Engineer: What is the target, and where does the binder sit on it?

Analyst: It is a protein from Alcaligenaceae containing a type I secretion C-terminal target domain, and our sequence may be just one domain of it. The binder, an antibody Fv, covers a patch of strands and the neighbouring loops. Every structure and outcome here is a computational prediction, with no assay behind it.

Engineer: The target sequence is: MLHGGAGSDRLDGGSGNDTLIGGKGNDTLLGGTGSDTFKWELSDQGTIAAPAVDVIKDFSTAKPADGGDILDLKDLLIGEKDGTLTQYLNFQKDGNNTVININTQGQIGQGADQKIVLENVDLTQNGTLDNQAIINDLLQKGKLDVNH

The starting binder is: VH: EVQLQESGPSLVKPSQTLSLTCSVTGDTDGYNQYSWIRKFPGNKLEYMGYILFDGTINYHPSLKSRISITRDTSKNQYYLQLNSVTTEDTATYYCASNNGEVWGAGTTVTVSS VL: DIVLTQSPATLSVTPGDSVSLSCRASQSVNDNLHWYQQKSHESPRLLIKYADDLESGIPSRFSGSGSGTDFTLSINSVETEDFGMYFCQQTRSSPFTFGGGTKLEIK

A model of the two together, with the target as the first chain:
Amino acid sequence: MLHGGAGSDRLDGGSGNDTLIGGKGNDTLLGGTGSDTFKWELSDQGTIAAPAVDVIKDFSTAKPADGGDILDLKDLLIGEKDGTLTQYLNFQKDGNNTVININTQGQIGQGADQKIVLENVDLTQNGTLDNQAIINDLLQKGKLDVNH
Amino acid sequence: EVQLQESGPSLVKPSQTLSLTCSVTGDTDGYNQYSWIRKFPGNKLEYMGYILFDGTINYHPSLKSRISITRDTSKNQYYLQLNSVTTEDTATYYCASNNGEVWGAGTTVTVSS
Amino acid sequence: DIVLTQSPATLSVTPGDSVSLSCRASQSVNDNLHWYQQKSHESPRLLIKYADDLESGIPSRFSGSGSGTDFTLSINSVETEDFGMYFCQQTRSSPFTFGGGTKLEIK
């Protein structure tokens, strides 16, 4: 487990199945090889006026059993428990990347307080998938962990 | 390391548009936020607005009808336009990155007839 | 708008003194409060982010504390280069607001 703490950090998991926690601030995260978990804790987010921006440079889209990576948001999303994740998450294509917009209080229409950039990963299938479809796919593959 | 430099006119007439440029070097990540902040005579600071790497914009509510923040990512330049200026817009204007981690040197703009 | 009230407006000290500068918010900003120093003819410089997180490159004699509505910037053993203006800023709610500043000056 690697924990960056506050400030803008760069974490590299290397080999093996790692858990990376960037903490507060704008962090750059590399999982390396293996099935890695990128985790956010409550208070790691910014504000809508000043969102935290974290970048994952090597997110693997495979299933975890095949070495793919996991986004662990269960401690970040306040009050989520019944599959209303579209109130918390919005996925947008930005060039070759996916930007995951997060409102930790389930009010994504008011803006994001946390953004996660997946470099060179397009979860939107060139903008053809809506947010619910992307969420369902990630949940089904075990790549999004929001259960308490 | 990110470095910022403001440029533009030092004198603007009332009712005209103030246009400033923030030139950025050293942004190797491409995920930075860029803001405009101004300091009035009397040491009062006002945050004017920002633009994020993905084009997300936020403006001070009192300026929303007059302000435009835009960018040219191919030049690494960020622009401020403030329409219909009055003498109350006389200030030193700064661009800054990432919630004030880095500031430009500032440029003083006087609005006078 | 969230109002930040800084006190005192002016603080006169001798180098070597230890001082505390106050910033009070009109409503909670949690830990989304930041401290800047601005010397004459210079741009502001970030000292402390998120109430108590010392910015890289800032001397360890600077520290921040507080949460919610009451915040303090402390300078342990003021040095001659520390004289100037100090501003707090909140980023909890738009518009971001700054305090009116505290001038730290030589006695």
């Amino acid at each position: 487990m690697l924990h960056g703490g506050a400030g803008s950090d760069r974490l590299d998991g290397g080999s093996g199945n790692d858990t990376l926690i960037g903490g507060k601030g704008n962090d750059t995260l590399l999982g390396g090889t293996g099935s890695d978990t990128f985790k956010w804790e409550l208070s790691d987010q910014g504000t809508i006026a000043a969102p935290a921006v974290d970048v994952i440079k090597d997110f693997s889209t495979a299933k975890p059993a095949d070495g793919g990576d996991i986004l662990d948001l269960k401690d970040l999303l306040i009050g989520e428990k019944d599959g209303t994740l579209t109130q918390y998450l919005n996925f947008q294509k930005d060039g070759n990347n996916t930007v995951i917009n997060i409102n930790t209080q389930g009010q994504i229409g008011q803006g994001a307080d946390q953004k996660i950039v997946l470099e060179n990963v397009d979860l939107t299938q060139n903008g053809t998938l809506d947010n619910q479809a992307i969420i369902n796919d990630l949940l089904q593959k075990g790549k999004l962990d929001v259960n308490h | 390391e990110v470095q910022l430099q403001e440029s533009g006119p030092s004198l603007v007439k009332p009712s005209q548009t103030l246009s400033l440029t923030c030139s950025v070097t050293g942004d190797t990540d491409g995920y930075n936020q860029y803001s405009w902040i101004r300091k009035f005579p009397g040491n009062k600071l006002e945050y004017m607005g920002y633009i994020l790497f993905d084009g997300t914009i936020n403006y001070h509510p009192s300026l929303k009808s007059r302000i435009s923040i835009t960018r040219d990512t191919s030049k690494n330049q960020y622009y401020l336009q403030l329409n219909s200026v009055t003498t109350e817009d006389t200030a030193t204007y700064y661009c800054a990155s990432n919630n004030g981690e880095v500031w430009g040197a500032g440029t003083t703009v006087t609005v006078s007839s | 708008d969230i109002v930040l009230t800084q006190s005192p407006a002016t603080l006169s000290v001798t180098p070597g003194d230890s001082v505390s500068l106050s910033c009070r918010a009109s409503q909670s900003v949690n830990d989304n409060l930041h401290w800047y120093q601005q010397k004459s003819h210079e741009s502001p410089r970030l000292l402390i982010k998120y109430a108590d997180d010392l910015e890289s490159g800032i001397p360890s004699r600077f520290s921040g504390s507080g949460s919610g509505t009451d915040f303090t910037l402390s300078i342990n053993s003021v040095e001659t280069e520390d004289f100037g203006m100090y501003f707090c800023q909140q980023t909890r709610s738009s518009p971001f607001t700054f305090g009116g500043g505290t001038k730290l000056e030589i006695k």

What holds them together?

Analyst: I use H: and L: for the heavy and light chains, numbered sequentially along each, and no prefix for the target. H:Tyr31 and H:Phe53 rest on valines in the strands, and H:Asp54 pairs with Lys115. H:Tyr50, L:Thr91 and L:Phe96 meet the loop from Thr47 to Ala50, while L:Asp31 pairs with Lys24.

Engineer: How does binding shift, if at all, with H:Phe53 to His?

Analyst: It is predicted to shift downward. Phe covers Val53, Val99 and Val117. His keeps Val99 and hydrogen-bonds to Lys115, but leaves the other valines. H:Asp29 gains a salt bridge to Lys57, while H:Tyr31 and H:Asp54 lose hydrogen bonds to Glu119 and Gln92. A smaller, polar ring probably suits this greasy patch less well.

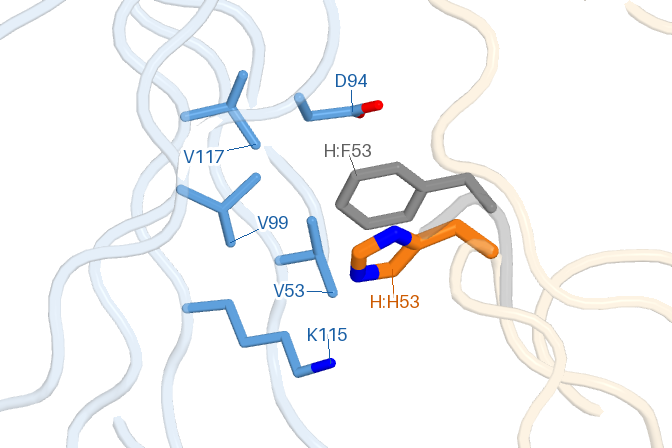
H:Phe53 to His near Val53, Val99, Lys115 and Val117, with the old side chain gray, the new one orange and target residues blue. These views use one predicted model apiece and draw its polar contacts as dashes; the text counts only contacts that most of the models share.

Engineer: Is the H:Tyr31 to Leu variant worth pursuing?

Analyst: No, it is predicted to bind far worse. Tyr lies against Val55 and Val117 and hydrogen-bonds to Asn97 and Glu119. With Leu, the complex cannot be placed reliably. Hydrophobicity alone seems insufficient without the ring and its hydroxyl.

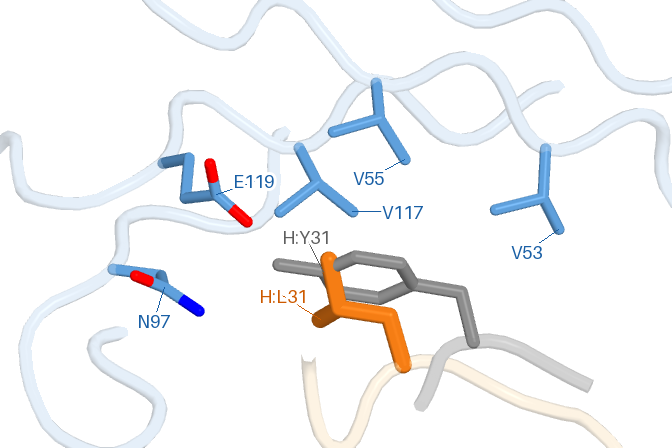
H:Tyr31 to Leu beside Val55, Asn97, Val117 and Glu119.

Engineer: Is L:Tyr50 to Glu bad news for binding?

Analyst: No, it is predicted to be good news, and this variant becomes the current lead. Tyr only grazes Lys24, and Glu makes no lasting contact. A negative charge near that lysine might help, but the contacts don't explain the gain.

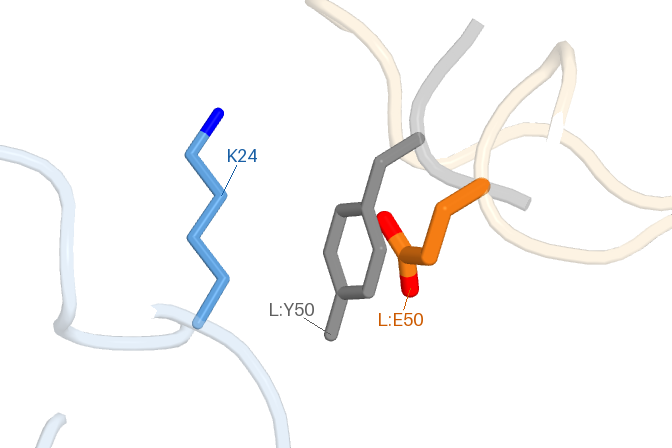
L:Tyr50 to Glu near Lys24.

Engineer: Does H:Tyr31 to Asp leave binding better or worse than the current lead?

Analyst: Far worse, by prediction. Again no dependable arrangement replaces the tyrosine's contacts. Asp is too short to cover the valines and would bring negative charge near Glu119. Taken with Leu, this suggests the position needs both a broad nonpolar face and a polar tip.

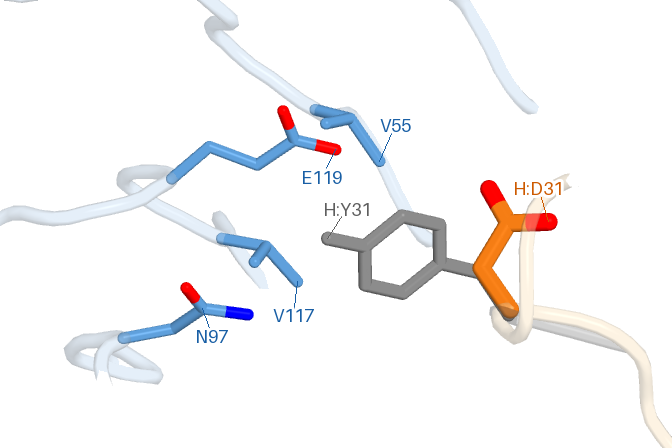
H:Tyr31 to Asp laid onto the earlier design's pose, with Val55, Asn97, Val117 and Glu119.

Engineer: Thinking about L:Asp31 to Thr together with L:Ser94 to Arg. Worth it?

Analyst: Probably not; binding is predicted to fall. In the current lead, L:Asp31 only brushes Lys24, and Thr loses even that. Arg rests against Ala49, which Ser hardly reaches, and the binder settles differently. Neither mutation can be blamed separately.

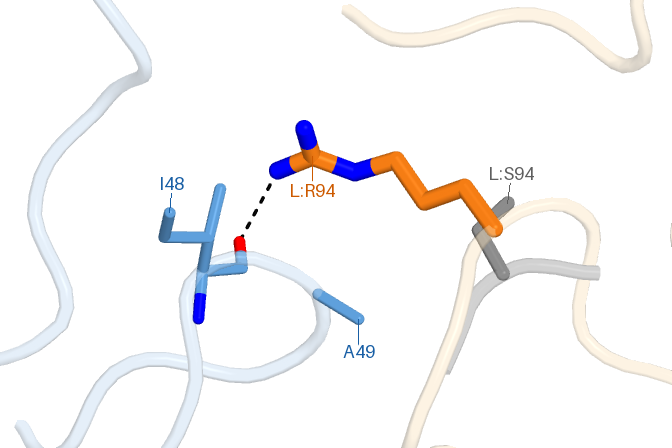
L:Ser94 to Arg beside Ile48 and Ala49.

Engineer: Which way does binding move with H:Leu52 to Asp?

Analyst: Upward in the prediction, so this is now the current lead. Leu merely leans on Lys115, whereas Asp forms a salt bridge with it, the likely source of the gain. The binder also repositions: H:Tyr31 reaches Val53, H:Phe53 meets Lys115 and H:Asp54 lies against Gln92. Hydrogen bonds from H:Tyr31 to Asn97 and from H:Tyr50 to the Ala49 backbone are lost.

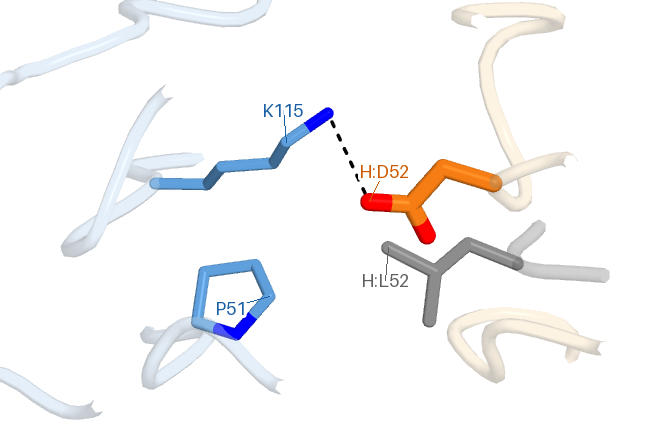
H:Leu52 to Asp beside Pro51 and Lys115.

Engineer: Is a variant with H:Phe53 to Glu and H:Asn98 to Phe worth pursuing?

Analyst: No, its predicted binding is far worse. Before, H:Phe53 covers the valines and Lys115, and H:Asn98 just skims Ala50. Afterward, the binder has no trustworthy placement. Putting a charge on the valines is a plausible cause, consistent with the His result, but the added bulk at H:98 could also contribute.

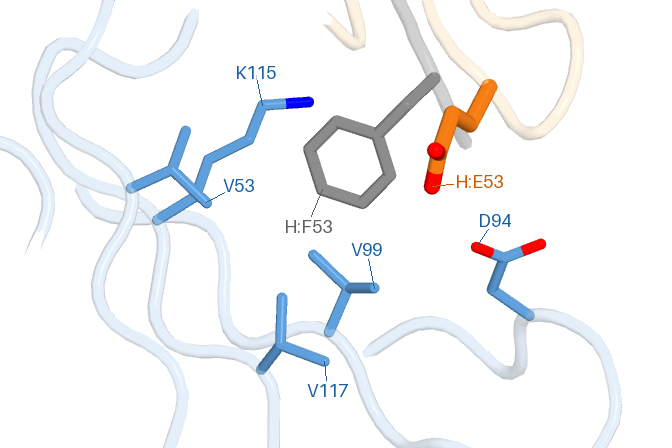
H:Phe53 to Glu laid onto the earlier design's pose, with Val53, Val99, Lys115 and Val117.

Engineer: Would L:Ser94 to Asn be bad news?

Analyst: Neither good nor bad; predicted binding is about the same. Ser has a glancing contact with Ile48, while Asn makes a backbone hydrogen bond with Gln110. H:Gln33 also picks up Ile48 and Ala49. Extra contacts need not bring a net gain, and the current lead keeps Ser.

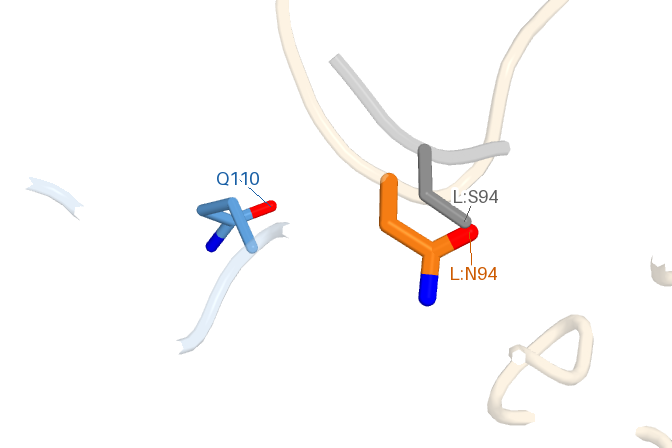
L:Ser94 to Asn near Gln110.

Engineer: Tell me whether H:Asn58 to Tyr binds better or worse than the current lead.

Analyst: Worse, as modelled. Asn just reaches Gln110, and Tyr finds no stable partner. The ring seems to add bulk without engaging the target, though so faint a lost contact hardly explains the drop.

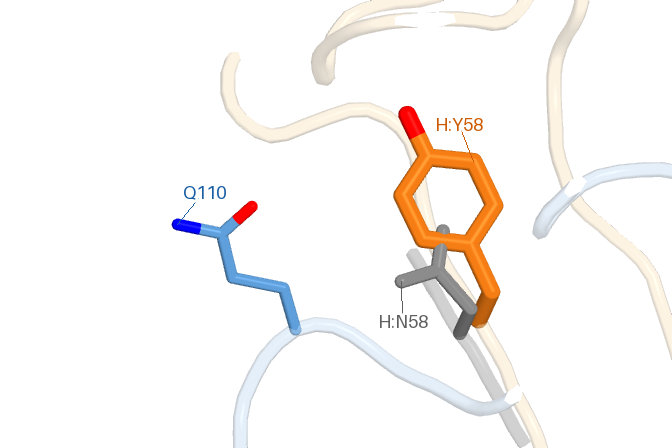
H:Asn58 to Tyr near Gln110.

Engineer: What about L:Asn32 to Tyr? Worth it?

Analyst: Probably not; weaker binding is expected. Both side chains sit against Thr47, so the contacts leave the loss unexplained. The ring may simply be too large beside this loop.

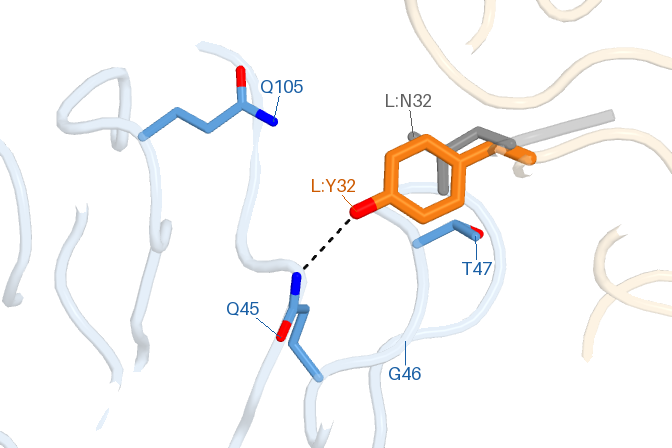
L:Asn32 to Tyr near Gln45, Gly46, Thr47 and Gln105.

Engineer: How does binding shift with H:Asn58 to Arg plus L:Glu50 to Tyr?

Analyst: It is predicted to shift upward, and both mutations enter the current lead. Where Asn grazes Gln110, the longer Arg lies along it and hydrogen-bonds to the Gly109 backbone. The restored L:Tyr50 rests on Lys24, Gly46 and Thr47, which Glu only skims, and L:Asn32 gains a hydrogen bond to Thr47. Tyr makes fuller contact than it did originally, so its value may depend on the rest of the binder. This variant alone cannot divide the credit.

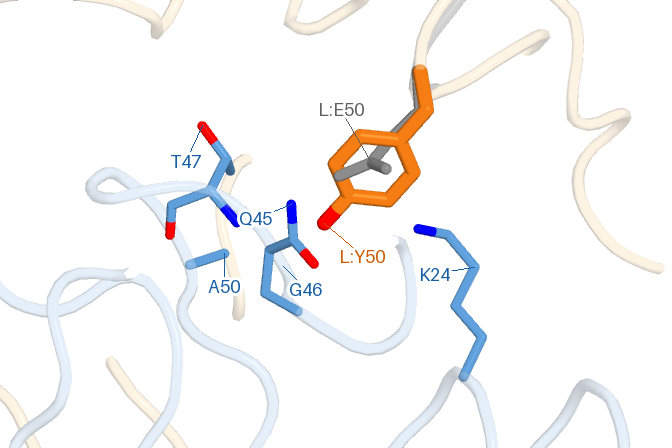
L:Glu50 to Tyr with Lys24, Gly46, Thr47 and their neighbours.

Engineer: Is H:Arg58 to Thr worth pursuing?

Analyst: No, it is predicted to bind far worse. Thr loses both Gly109 and Gln110, and a new contact between H:Tyr50 and Ala49 does not compensate. This isolates the arginine as important, probably because it combines reach with a hydrogen-bond donor suited to the backbone of that short helix.

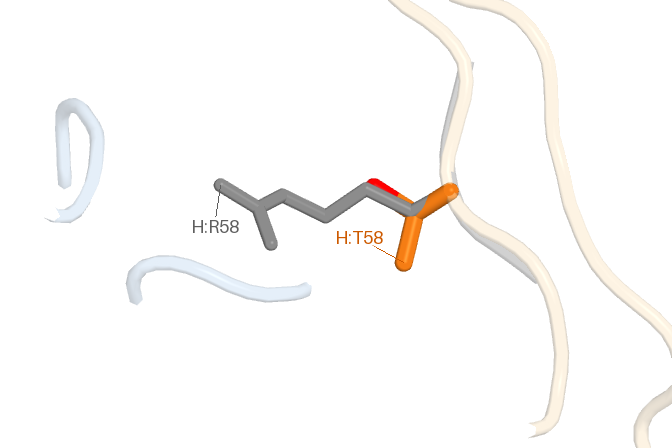
H:Arg58 to Thr, with the old binder laid onto the new pose and no target residue close enough to draw.

Engineer: Is H:Arg58 to Asp with L:Phe96 to Ser bad news?

Analyst: Yes, the prediction is far weaker binding. Asp gives up Gly109 and Gln110, and Ser gives up the ring's hold on Ile48 and Ala49. The binder moves, with H:Tyr31 regaining Asn97 but leaving Val53, and H:Asp54 no longer lying against Gln92 and Asp94. Since replacing the arginine alone is already costly, the share due to L:Phe96 is unknown.

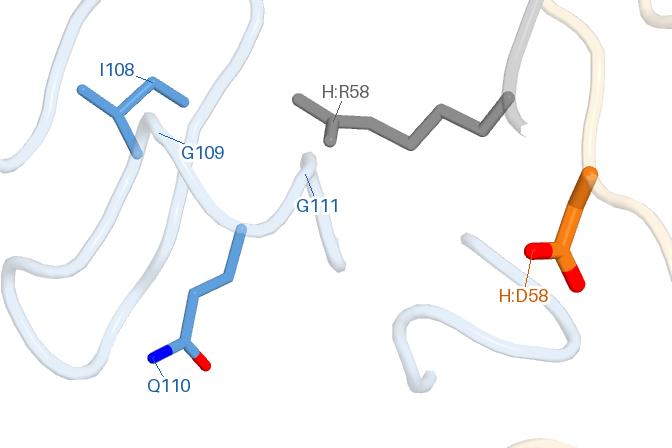
H:Arg58 to Asp near Ile108, Gly109, Gln110 and Gly111.

Engineer: Does L:Thr91 to Asn leave binding better or worse?

Analyst: Far worse, as computed. Thr hydrogen-bonds to Thr47 through both backbone and side chain, and nestles against it and Ala49. Asn only brushes Thr47 and Ala50. The binder is displaced, and although H:Tyr31 and H:Tyr50 regain hydrogen bonds, H:Asp54 loses Gln92. Threonine's compact, branched shape seems to matter as well as its polarity.

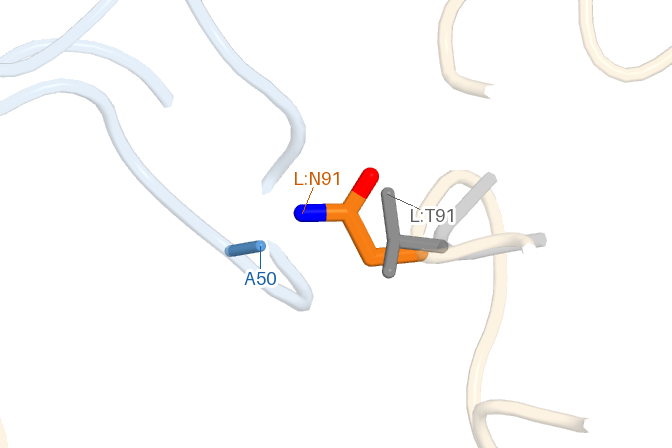
L:Thr91 to Asn near Ala50, with the old binder laid onto the new pose.

Engineer: Which design comes out best overall?

Analyst: The one carrying H:Leu52 to Asp and H:Asn58 to Arg, with L:Tyr50 back as it began. It is predicted to bind far better than the starting binder, with a confidently modelled interface.

Its sequence is: VH: EVQLQESGPSLVKPSQTLSLTCSVTGDTDGYNQYSWIRKFPGNKLEYMGYIDFDGTIRYHPSLKSRISITRDTSKNQYYLQLNSVTTEDTATYYCASNNGEVWGAGTTVTVSS VL: DIVLTQSPATLSVTPGDSVSLSCRASQSVNDNLHWYQQKSHESPRLLIKYADDLESGIPSRFSGSGSGTDFTLSINSVETEDFGMYFCQQTRSSPFTFGGGTKLEIK

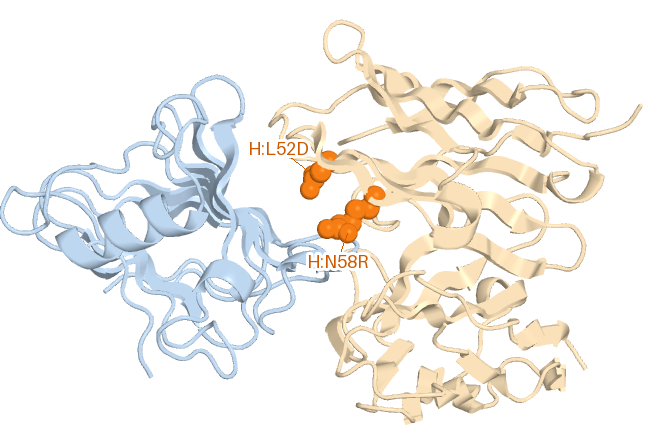
The whole final complex, with the target pale blue, the binder pale orange and side chains that differ from the start as orange spheres.

Engineer: So what does this target want from a binder?

Analyst: The predictions favor aromatic cover for the strand valines, with H:Phe53 over Val53, Val99 and Val117, and H:Tyr31 over Val55 and its neighbours while hydrogen-bonding to Glu119. They favor acidic side chains at H:52 and H:54 for Lys115, and a long donor, H:Arg58, for Gly109 and Gln110. Around Thr47, they favor compact polar residues, L:Thr91 and L:Asn32. L:Tyr50 and L:Phe96 flank that loop in the best design, though the evidence for each is less direct.

They disfavor smaller or charged replacements for the aromatics on the valines, short side chains or Tyr in place of H:Arg58, a bulky ring at L:32, and Asn at L:91. A new hydrogen bond is no sure gain, especially when it costs nonpolar contact.